Antibody variants against ribonuclease P protein component 4

The target is ribonuclease P protein component 4 from Nitrososphaerota, possibly a single domain of it.

Target sequence: MKPGAKIVAMERMQILIESAVRNAKSNPILAERHAALARRISSRHKIRMPYHLRMVFCKKCKLFIAPGVNSRFRLGGTPKSVKITCNLCGHTYRKML

Starting antibody Fv, numbered sequentially along each chain: VH: QVQLQESGPGLVKPSETLSLTCTVSGFSVEYNTWHWVRQAPGKGLEWLGVIWLGVITLYNTPFTSRLTISVDTSKNQFSLKLSSVTAADTAVYYCARQLAYSFDHWGQGTLVTVSS VL: EIVLTQSPDFQSVTPKEKVTITCRASQSVGDYLHWYQQKPDQSPKLLIKHASILESGIPSRFSGSGSGTDFTLTINSLEAEDAATYYCQQNGRLAATFGQGTKLEIK

The predicted pose of the binder on its target:
């Protein structure tokens, strides 16, 4: 894949994930479509989604989880981390920052 | 289009708290990736910290105990508070947006002088 | 922590010359290395993203290359308006690091 196409794909993934989180409460169907599209861009172009964007997908059940809607994000720990509780499958885990 | 503008007091006394605000237009402050960067007079750029989704913060190690970055969604602003300042904190402070790892939008910068 | 070391710190240059600035990372950053231009009394401006991709609106005389630990910014035919300080920047997961800067002045 051309280097410029990789960068455009990364930019699109971020825009889509941020749009998904923005719409998660008011328009969950649109939010799920945008999250799914971001994941499809990642797999189709074989580009790993940026680390912080992957946090909105549950580590266990792999579903889209927006903070304060269908998941809970809590800062904490040394070293710095975020504790994520998926309200869809109940799994709790940490992501290092 | 995205526009960022820093604001706050230009003069802060030593040992007090430096407080700055970045006003964002064109994008929601709550659902983007926002950074603070500073530059001491005649020196290079120094990354201070980031806030993502309004809830995830990470601070550069020297600032971990003194720095707070937060958002105010009602005013579409994000802010920086740096406690216990000294003359070494005199700098131009910039806010910036990250898109796919690079900083594509920057504010104009605001000079903060720490002086008795 | 990743340290970025630029070279040179300062260069006095003549218009129309080719100018090369380097950035070396203390460990591999892949192609996640970006370049900024800062003119006096202005904010930084993104020039090159992801080692080699020109940001929209940046003149084609600017180019970037490299991957891993060694990166280069090239100005193919310097113009007077290119007098500025240039910074490289990397970011890992969310944290960012800047190089110390390279100042270009016109002879």
């Amino acid at each position: 894949m051309k280097p410029g196409a990789k960068i455009v794909a990364m930019e699109r993934m971020q825009i889509l994930i941020e749009s998904a989180v923005r719409n998660a409460k008011s328009n969950p169907i649109l939010a799920e479509r945008h999250a799914a599209l971001a994941r499809r861009i990642s797999s189709r172009h074989k580009i790993r989604m940026p680390y912080h964007l992957r946090m909105v997908f549950c580590k266990k059940c792999k579903l889209f989880i927006a903070p304060g809607v269908n998941s809970r994000f809590r800062l904490g720990g040394t070293p710095k981390s975020v504790k994520i509780t998926c309200n869809l499958c109940g799994h709790t885990y940490r992501k290092m920052l | 289009q995205v526009q960022l503008q820093e604001s706050g007091p230009g003069l802060v006394k030593p040992s007090e708290t430096l407080s700055l605000t970045c006003t964002v237009s064109g994008f929601s402050v709550e659902y983007n990736t926002w950074h603070w960067v500073r530059q001491a007079p005649g020196k290079g750029l120094e990354w201070l910290g980031v806030i993502w989704l309004g809830v995830i913060t990470l601070y550069n190690t020297p600032f971990t105990s003194r720095l707070t970055i937060s958002v105010d969604t009602s005013k579409n602003q994000f802010s920086l508070k740096l406690s216990s300042v000294t003359a070494a904190d005199t700098a131009v402070y910039y806010c910036a947006r990250q898109l796919a790892y690079s900083f594509d939008h920057w504010g104009q910068g605001t000079l903060v002088t720490v002086s008795s | 922590e990743i340290v970025l070391t630029q070279s040179p710190d300062f260069q006095s240059v003549t218009p129309k010359e080719k100018v090369t600035i380097t950035c070396r990372a203390s460990q591999s950053v892949g192609d996640y290395l970006h370049w900024y231009q800062q003119k006096p009394d202005q904010s930084p401006k993104l020039l090159i993203k992801h080692a080699s991709i020109l940001e929209s609106g940046i003149p084609s005389r600017f180019s970037g290359s490299g991957s891993g630990t060694d990166f280069t910014l090239t100005i193919n035919s310097l113009e007077a308006e290119d007098a500025a300080t240039y910074y490289c920047q990397q970011n890992g997961r969310l944290a960012a690091t800047f190089g110390q800067g390279t100042k270009l002045e016109i002879k």

All structures and outcomes here are computed predictions, and none has been tested by experiment.

1. Problem: Is the heavy N32Y variant going to bind the target worse than the starting design? Solution: Yes, it is predicted to bind worse. In CDR-H1, the asparagine only grazes target E18, and the much larger tyrosine does no more. Nearby, heavy L53 loses target P67, and heavy W52 trades target L53 for target L97. The ring seems to disturb the neighbouring loop without adding a useful contact of its own. The starting design remains the incumbent, the best so far and the basis for the next step.

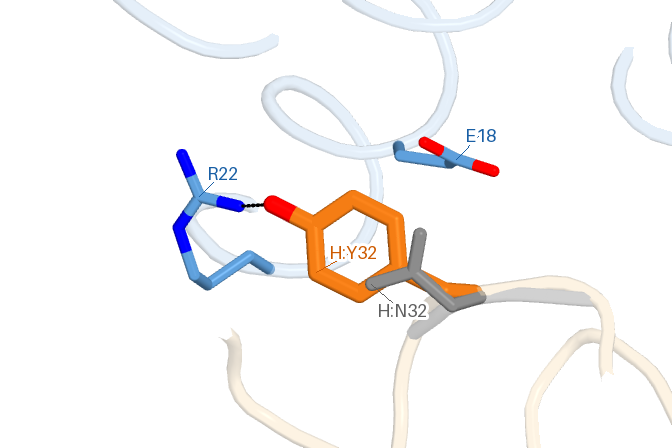
Heavy N32Y beside target E18 and R22, with the old side chain in gray, the new one in orange and target residues in blue. In every panel, a dashed line is a polar contact in that particular model; the description keeps to bonds found in a majority of the models.

2. Problem: I'm worried heavy L99E might wreck binding. Should I be? Solution: Yes, binding is predicted to worsen greatly. This CDR-H3 leucine rests against target E11 and Q14, whereas the glutamate variant cannot be placed on the target with any confidence. A plausible cause is that the substitution removes a nonpolar surface and brings a negative charge up to the acidic target E11. The leucine stays.

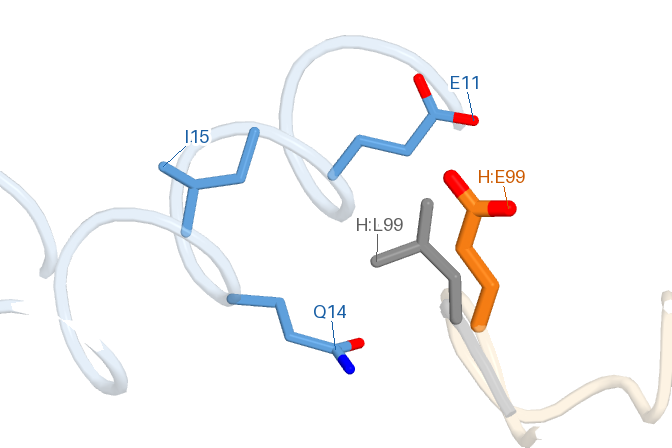
Heavy L99E with target E11, Q14 and I15.

3. Problem: Say whether light R93Y raises binding. Solution: It doesn't; it lowers predicted binding. The arginine in CDR-L3 lies against target Y51, but tyrosine finds no lasting partner. CDR-H2 also shifts: heavy W52 moves from target L53 to L97, and heavy L53 from target V21 to V56. A long, flexible side chain may reach this surface more easily than a rigid ring does. The incumbent is unchanged.

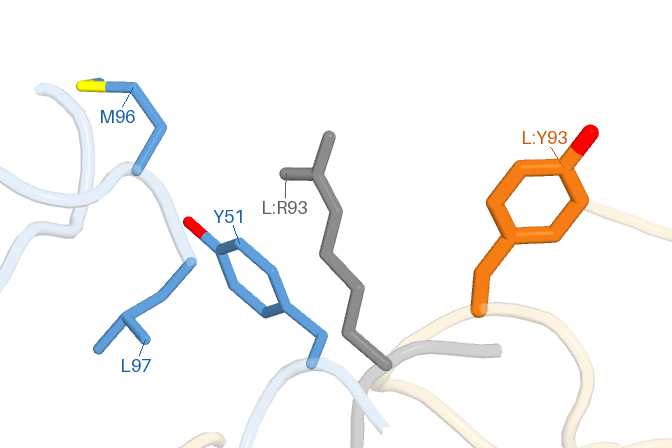
Light R93Y with target Y51, M96 and L97.

4. Problem: Does light Y32W compromise binding relative to the incumbent? Solution: Yes, it is predicted to compromise it. Tyrosine and tryptophan at this CDR-L1 position both lean on target M10, and nothing changes elsewhere, so the contacts do not explain the decline. The larger ring gains no new partner, and the tyrosine is retained.

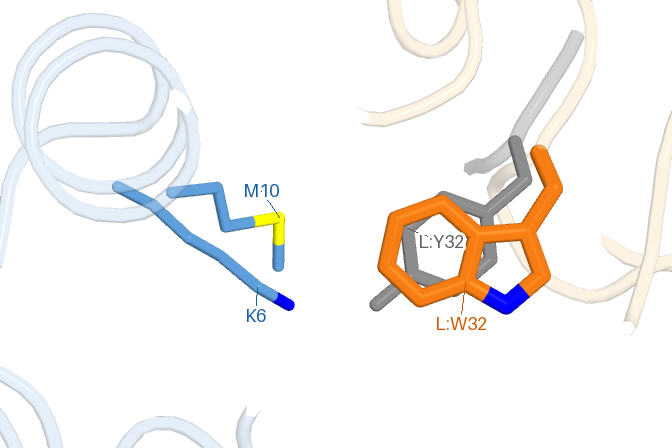
Light Y32W with target K6 and M10.

5. Problem: Is light L94Y deleterious to binding of the target? Solution: Yes, it is computed to be deleterious. The CDR-L3 leucine sits against target H52, while tyrosine makes no consistent contact, and the adjacent light R93 lets go of target Y51. Heavy W52 and L53 swap partners as in step 3, and heavy I56 picks up target V82. The ring is probably too bulky for the leucine's place, making the antibody settle differently. The substitution is dropped.

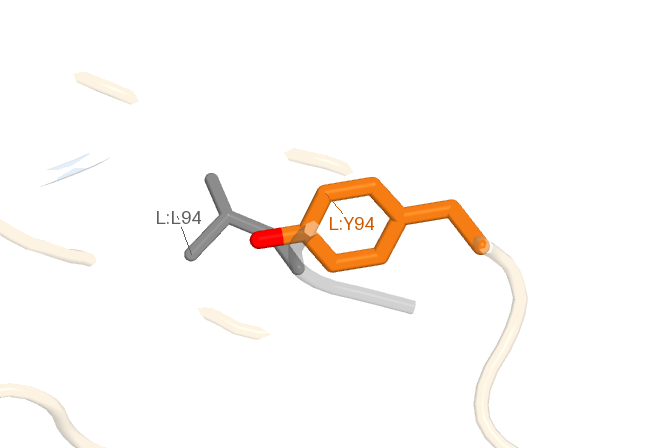
Light L94Y, with the old binder laid onto the new pose and no target residue near enough to be drawn.

6. Problem: In which direction does light I53V push binding? Solution: Upward, according to the prediction. Isoleucine in CDR-L2 touches target P3 and G4, in the helix near the target's N terminus. Valine keeps those contacts and also meets target I7. It is still nonpolar and branched but is one carbon smaller, which may let the helix nestle closer. Light V53 becomes part of the incumbent.

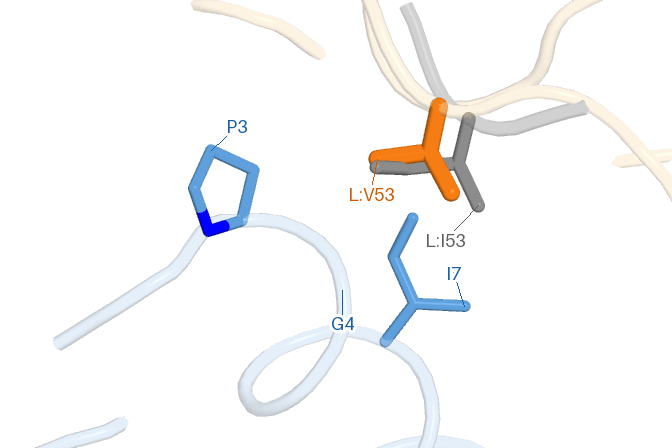
Light I53V with target P3, G4 and I7.

7. Problem: Is the light K49L variant going to bind the target worse? Solution: Yes, it is expected to bind far worse. This framework lysine lies along target I7 and forms a salt bridge with target E11. Leucine preserves the nonpolar contact but has no charge to offer the glutamate. Heavy A100 also loses target E11, and heavy I56 loses target L97. The missing salt bridge is the likeliest cause, and the incumbent keeps its lysine.

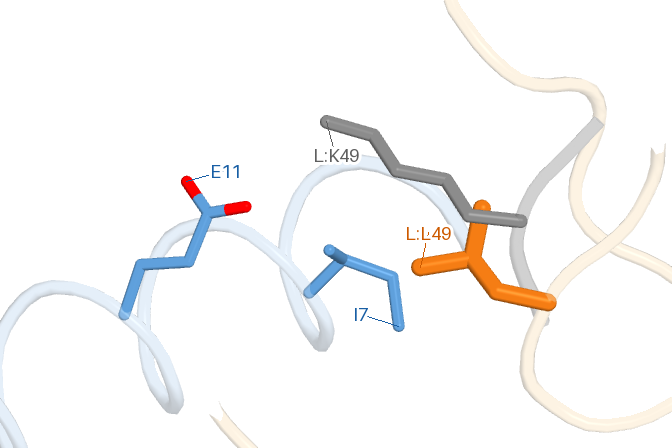
Light K49L with target I7 and E11.

8. Problem: I'm worried heavy S102Y might wreck binding. Should I be? Solution: No, it is predicted to enhance it. The serine in CDR-H3 has no stable contact with the target, whereas tyrosine forms a hydrogen bond to target E11. Both side chains end in a hydroxyl, so the benefit probably comes from reach: the ring carries that group far enough to meet the carboxylate. Heavy Y102 is carried forward alongside light V53.

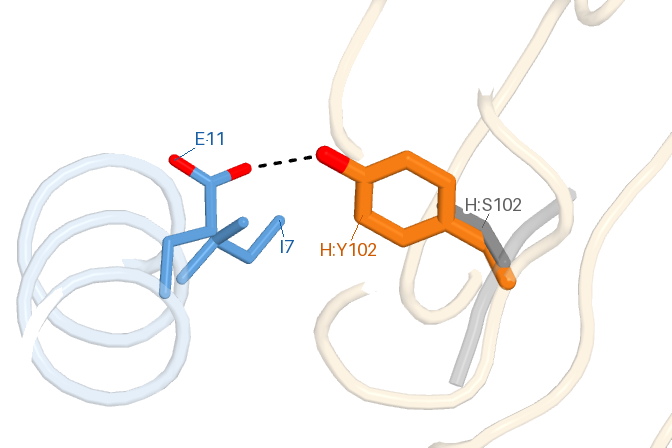
Heavy S102Y with target I7 and E11.

9. Problem: Say whether light R93Y raises binding when made on the present incumbent. Solution: It doesn't; predicted binding falls, as in step 3. The arginine now lies against target Y51, M96 and L97 and hydrogen bonds to the backbone of target M96. Tyrosine holds on to target Y51 alone. A loss in both backgrounds suggests that arginine's length and flexibility suit this spot, with the backbone bond a further asset here. The arginine stays.

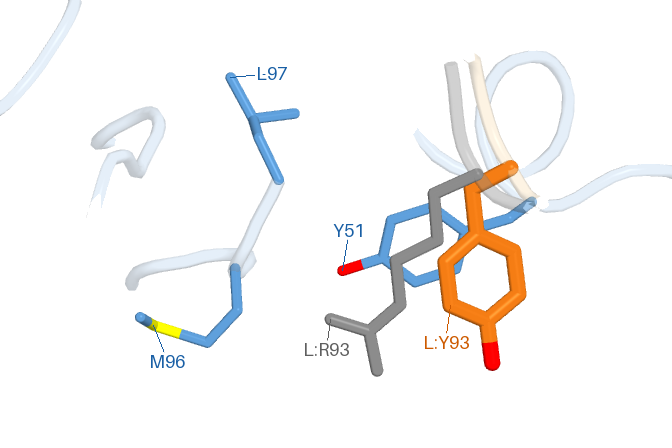
Light R93Y shown against target Y51, M96 and L97.

10. Problem: Does heavy S28D compromise binding relative to the incumbent? Solution: No, it is a predicted improvement. The CDR-H1 serine has no regular partner, while aspartate forms a salt bridge with target R22. It also comes near the like-charged target E18, but the attraction apparently outweighs that cost. Other changes may contribute: heavy N32 gains a hydrogen bond to target E18, and heavy W52 bonds to the backbone of target H52 and meets target V56. In exchange, heavy W52 leaves target L53, and heavy A100 leaves target M10 and E11. Heavy D28 joins the incumbent.

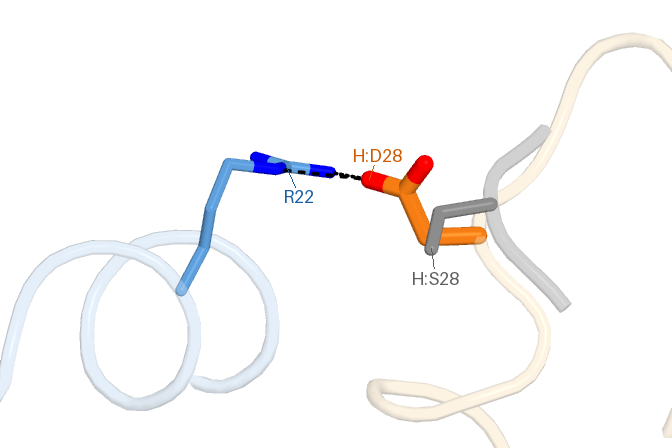
Heavy S28D with target R22.

11. Problem: Is heavy A100S deleterious to binding of the target? Solution: No, it is predicted to be roughly neutral. This CDR-H3 residue hydrogen bonds to target Q14 through its own backbone, which serine does just as alanine does. That probably explains why a small change of side chain matters little. Light V53 slips off target G4 without evident cost. With no clear gain, the incumbent keeps alanine.

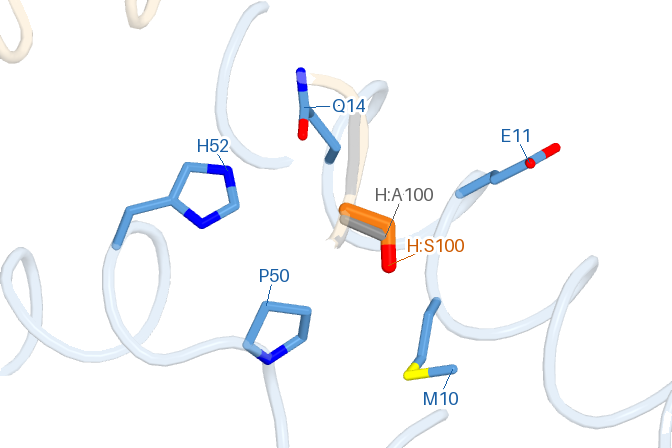
Heavy A100S with target M10, E11, Q14, P50 and H52.

12. Problem: In which direction does heavy L58F push binding? Solution: Sharply downward, in the prediction. Leucine and phenylalanine at this CDR-H2 position both contact target K80 and L97, so the visible differences lie elsewhere. Heavy W52 loses target P67 and its bond to the backbone of target H52, and heavy N32 loses its bond to target E18, although heavy A100 regains target M10 and E11. The broader ring may nudge the heavy chain out of its close fit. The leucine is kept.

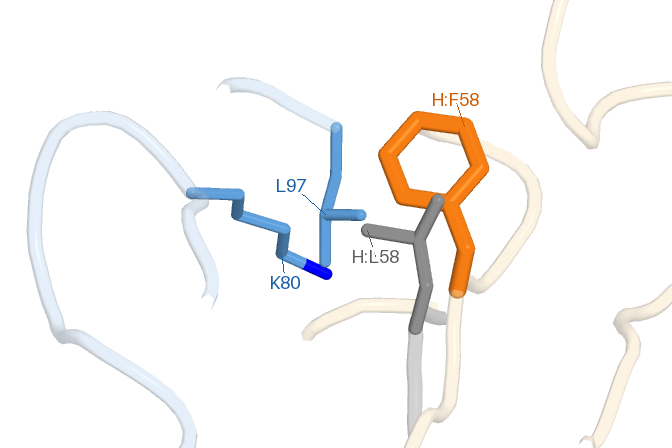
Heavy L58F with target K80 and L97.

13. Problem: Is the heavy Y101T variant going to bind the target worse? Solution: No, it is expected to bind about equally. The CDR-H3 tyrosine rests on target M10 and P50 and hydrogen bonds to the backbone of target Y51, while threonine merely brushes target P50. The contacts do not explain why giving up so much costs so little. The incumbent retains tyrosine.

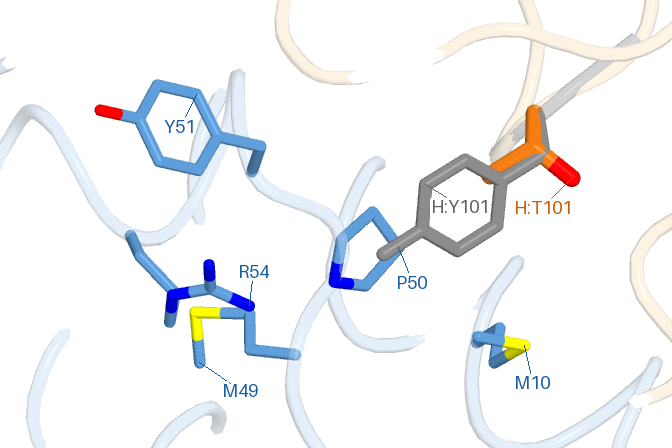
Heavy Y101T with target M10, M49, P50, Y51 and R54.

14. Problem: I'm worried heavy W52F might wreck binding. Should I be? Solution: Yes, binding is predicted to become much worse. This CDR-H2 tryptophan spreads across target H52, M55, V56, P67 and F73 and hydrogen bonds to the backbone of target H52. Phenylalanine, smaller and lacking a ring NH, touches only target H52 and M55. Heavy N32 and Q98 lose their hydrogen bonds to target E18 and H52 respectively, and heavy V55 leaves target P67. New contacts from heavy T33 to target H52, heavy L53 to target V56 and heavy A100 to target M10 do not compensate. Both the breadth of the indole and its donor group probably matter, and the tryptophan stays.

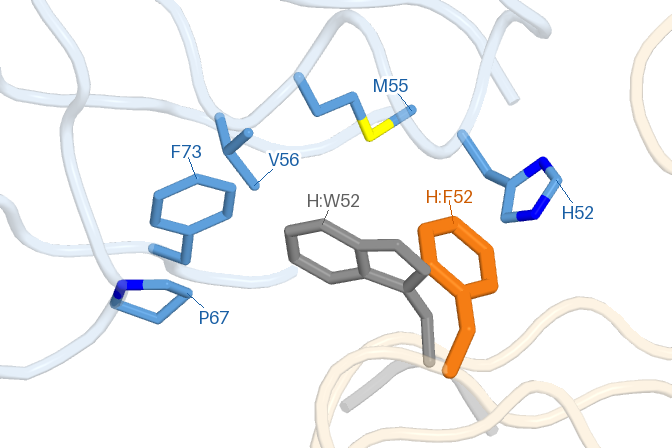
Heavy W52F with target H52, M55, V56, P67 and F73.

15. Problem: Say whether heavy Y101F raises binding. Solution: It doesn't; it lowers computed binding. Phenylalanine keeps the tyrosine's contacts with target M10 and P50 but cannot bond to the backbone of target Y51. Heavy N32 also loses its bond to target E18, and heavy W52 parts from target P67 and F73. Threonine lacks the bond to target Y51 too and is tolerated, so that loss alone is an unlikely explanation. A bulky ring without its polar anchor may sit less well, or the losses elsewhere may be responsible. The incumbent stands.

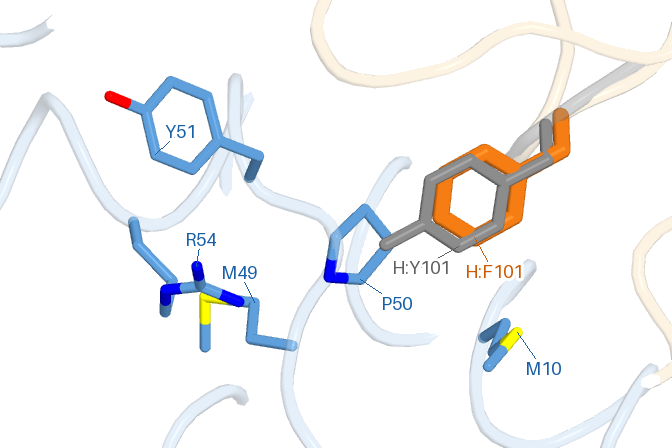
Heavy Y101F with target M10, M49, P50, Y51 and R54.

The best design overall combines light I53V, heavy S102Y and heavy S28D. It is predicted to bind far better than the starting design, and its interface is modelled with confidence.

Final sequence: VH: QVQLQESGPGLVKPSETLSLTCTVSGFDVEYNTWHWVRQAPGKGLEWLGVIWLGVITLYNTPFTSRLTISVDTSKNQFSLKLSSVTAADTAVYYCARQLAYYFDHWGQGTLVTVSS VL: EIVLTQSPDFQSVTPKEKVTITCRASQSVGDYLHWYQQKPDQSPKLLIKHASVLESGIPSRFSGSGSGTDFTLTINSLEAEDAATYYCQQNGRLAATFGQGTKLEIK

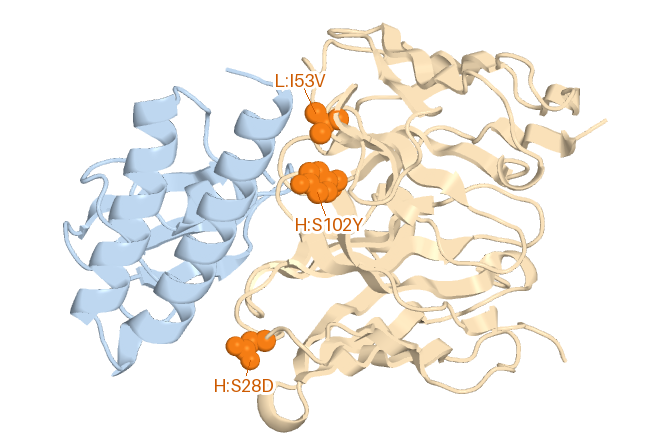
The whole final complex, with the target in pale blue, the binder in pale orange and the side chains that differ from the start as orange spheres.

What does this target want from a binder? Along its N-terminal helix, the predictions favor charged and polar partners with enough reach: lysine at light 49 and tyrosine at heavy 102 for target E11, and aspartate at heavy 28 for target R22. They also favor a compact valine at light 53, against target P3, G4 and I7, and leucine at heavy 99, against target E11 and Q14.

On the neighbouring, largely nonpolar surface, they favor tryptophan at heavy 52, which covers target M55, V56, P67 and F73 while bonding to the backbone of target H52. Leucine is preferred at heavy 58, beside target K80 and L97, and at light 94, beside target H52. A flexible arginine at light 93 suits target Y51, M96 and L97. There is some freedom in CDR-H3, where heavy 100 accepts serine and heavy 101 accepts threonine, though not phenylalanine.

The predictions weigh most heavily against an acid at heavy 99, loss of the positive charge at light 49, a smaller ring at heavy 52 and phenylalanine at heavy 58. They also disfavor tyrosine at heavy 32, light 93 and light 94, and tryptophan at light 32. Among these variants, added aromatic bulk is favored only where it brings a new hydrogen bond within reach.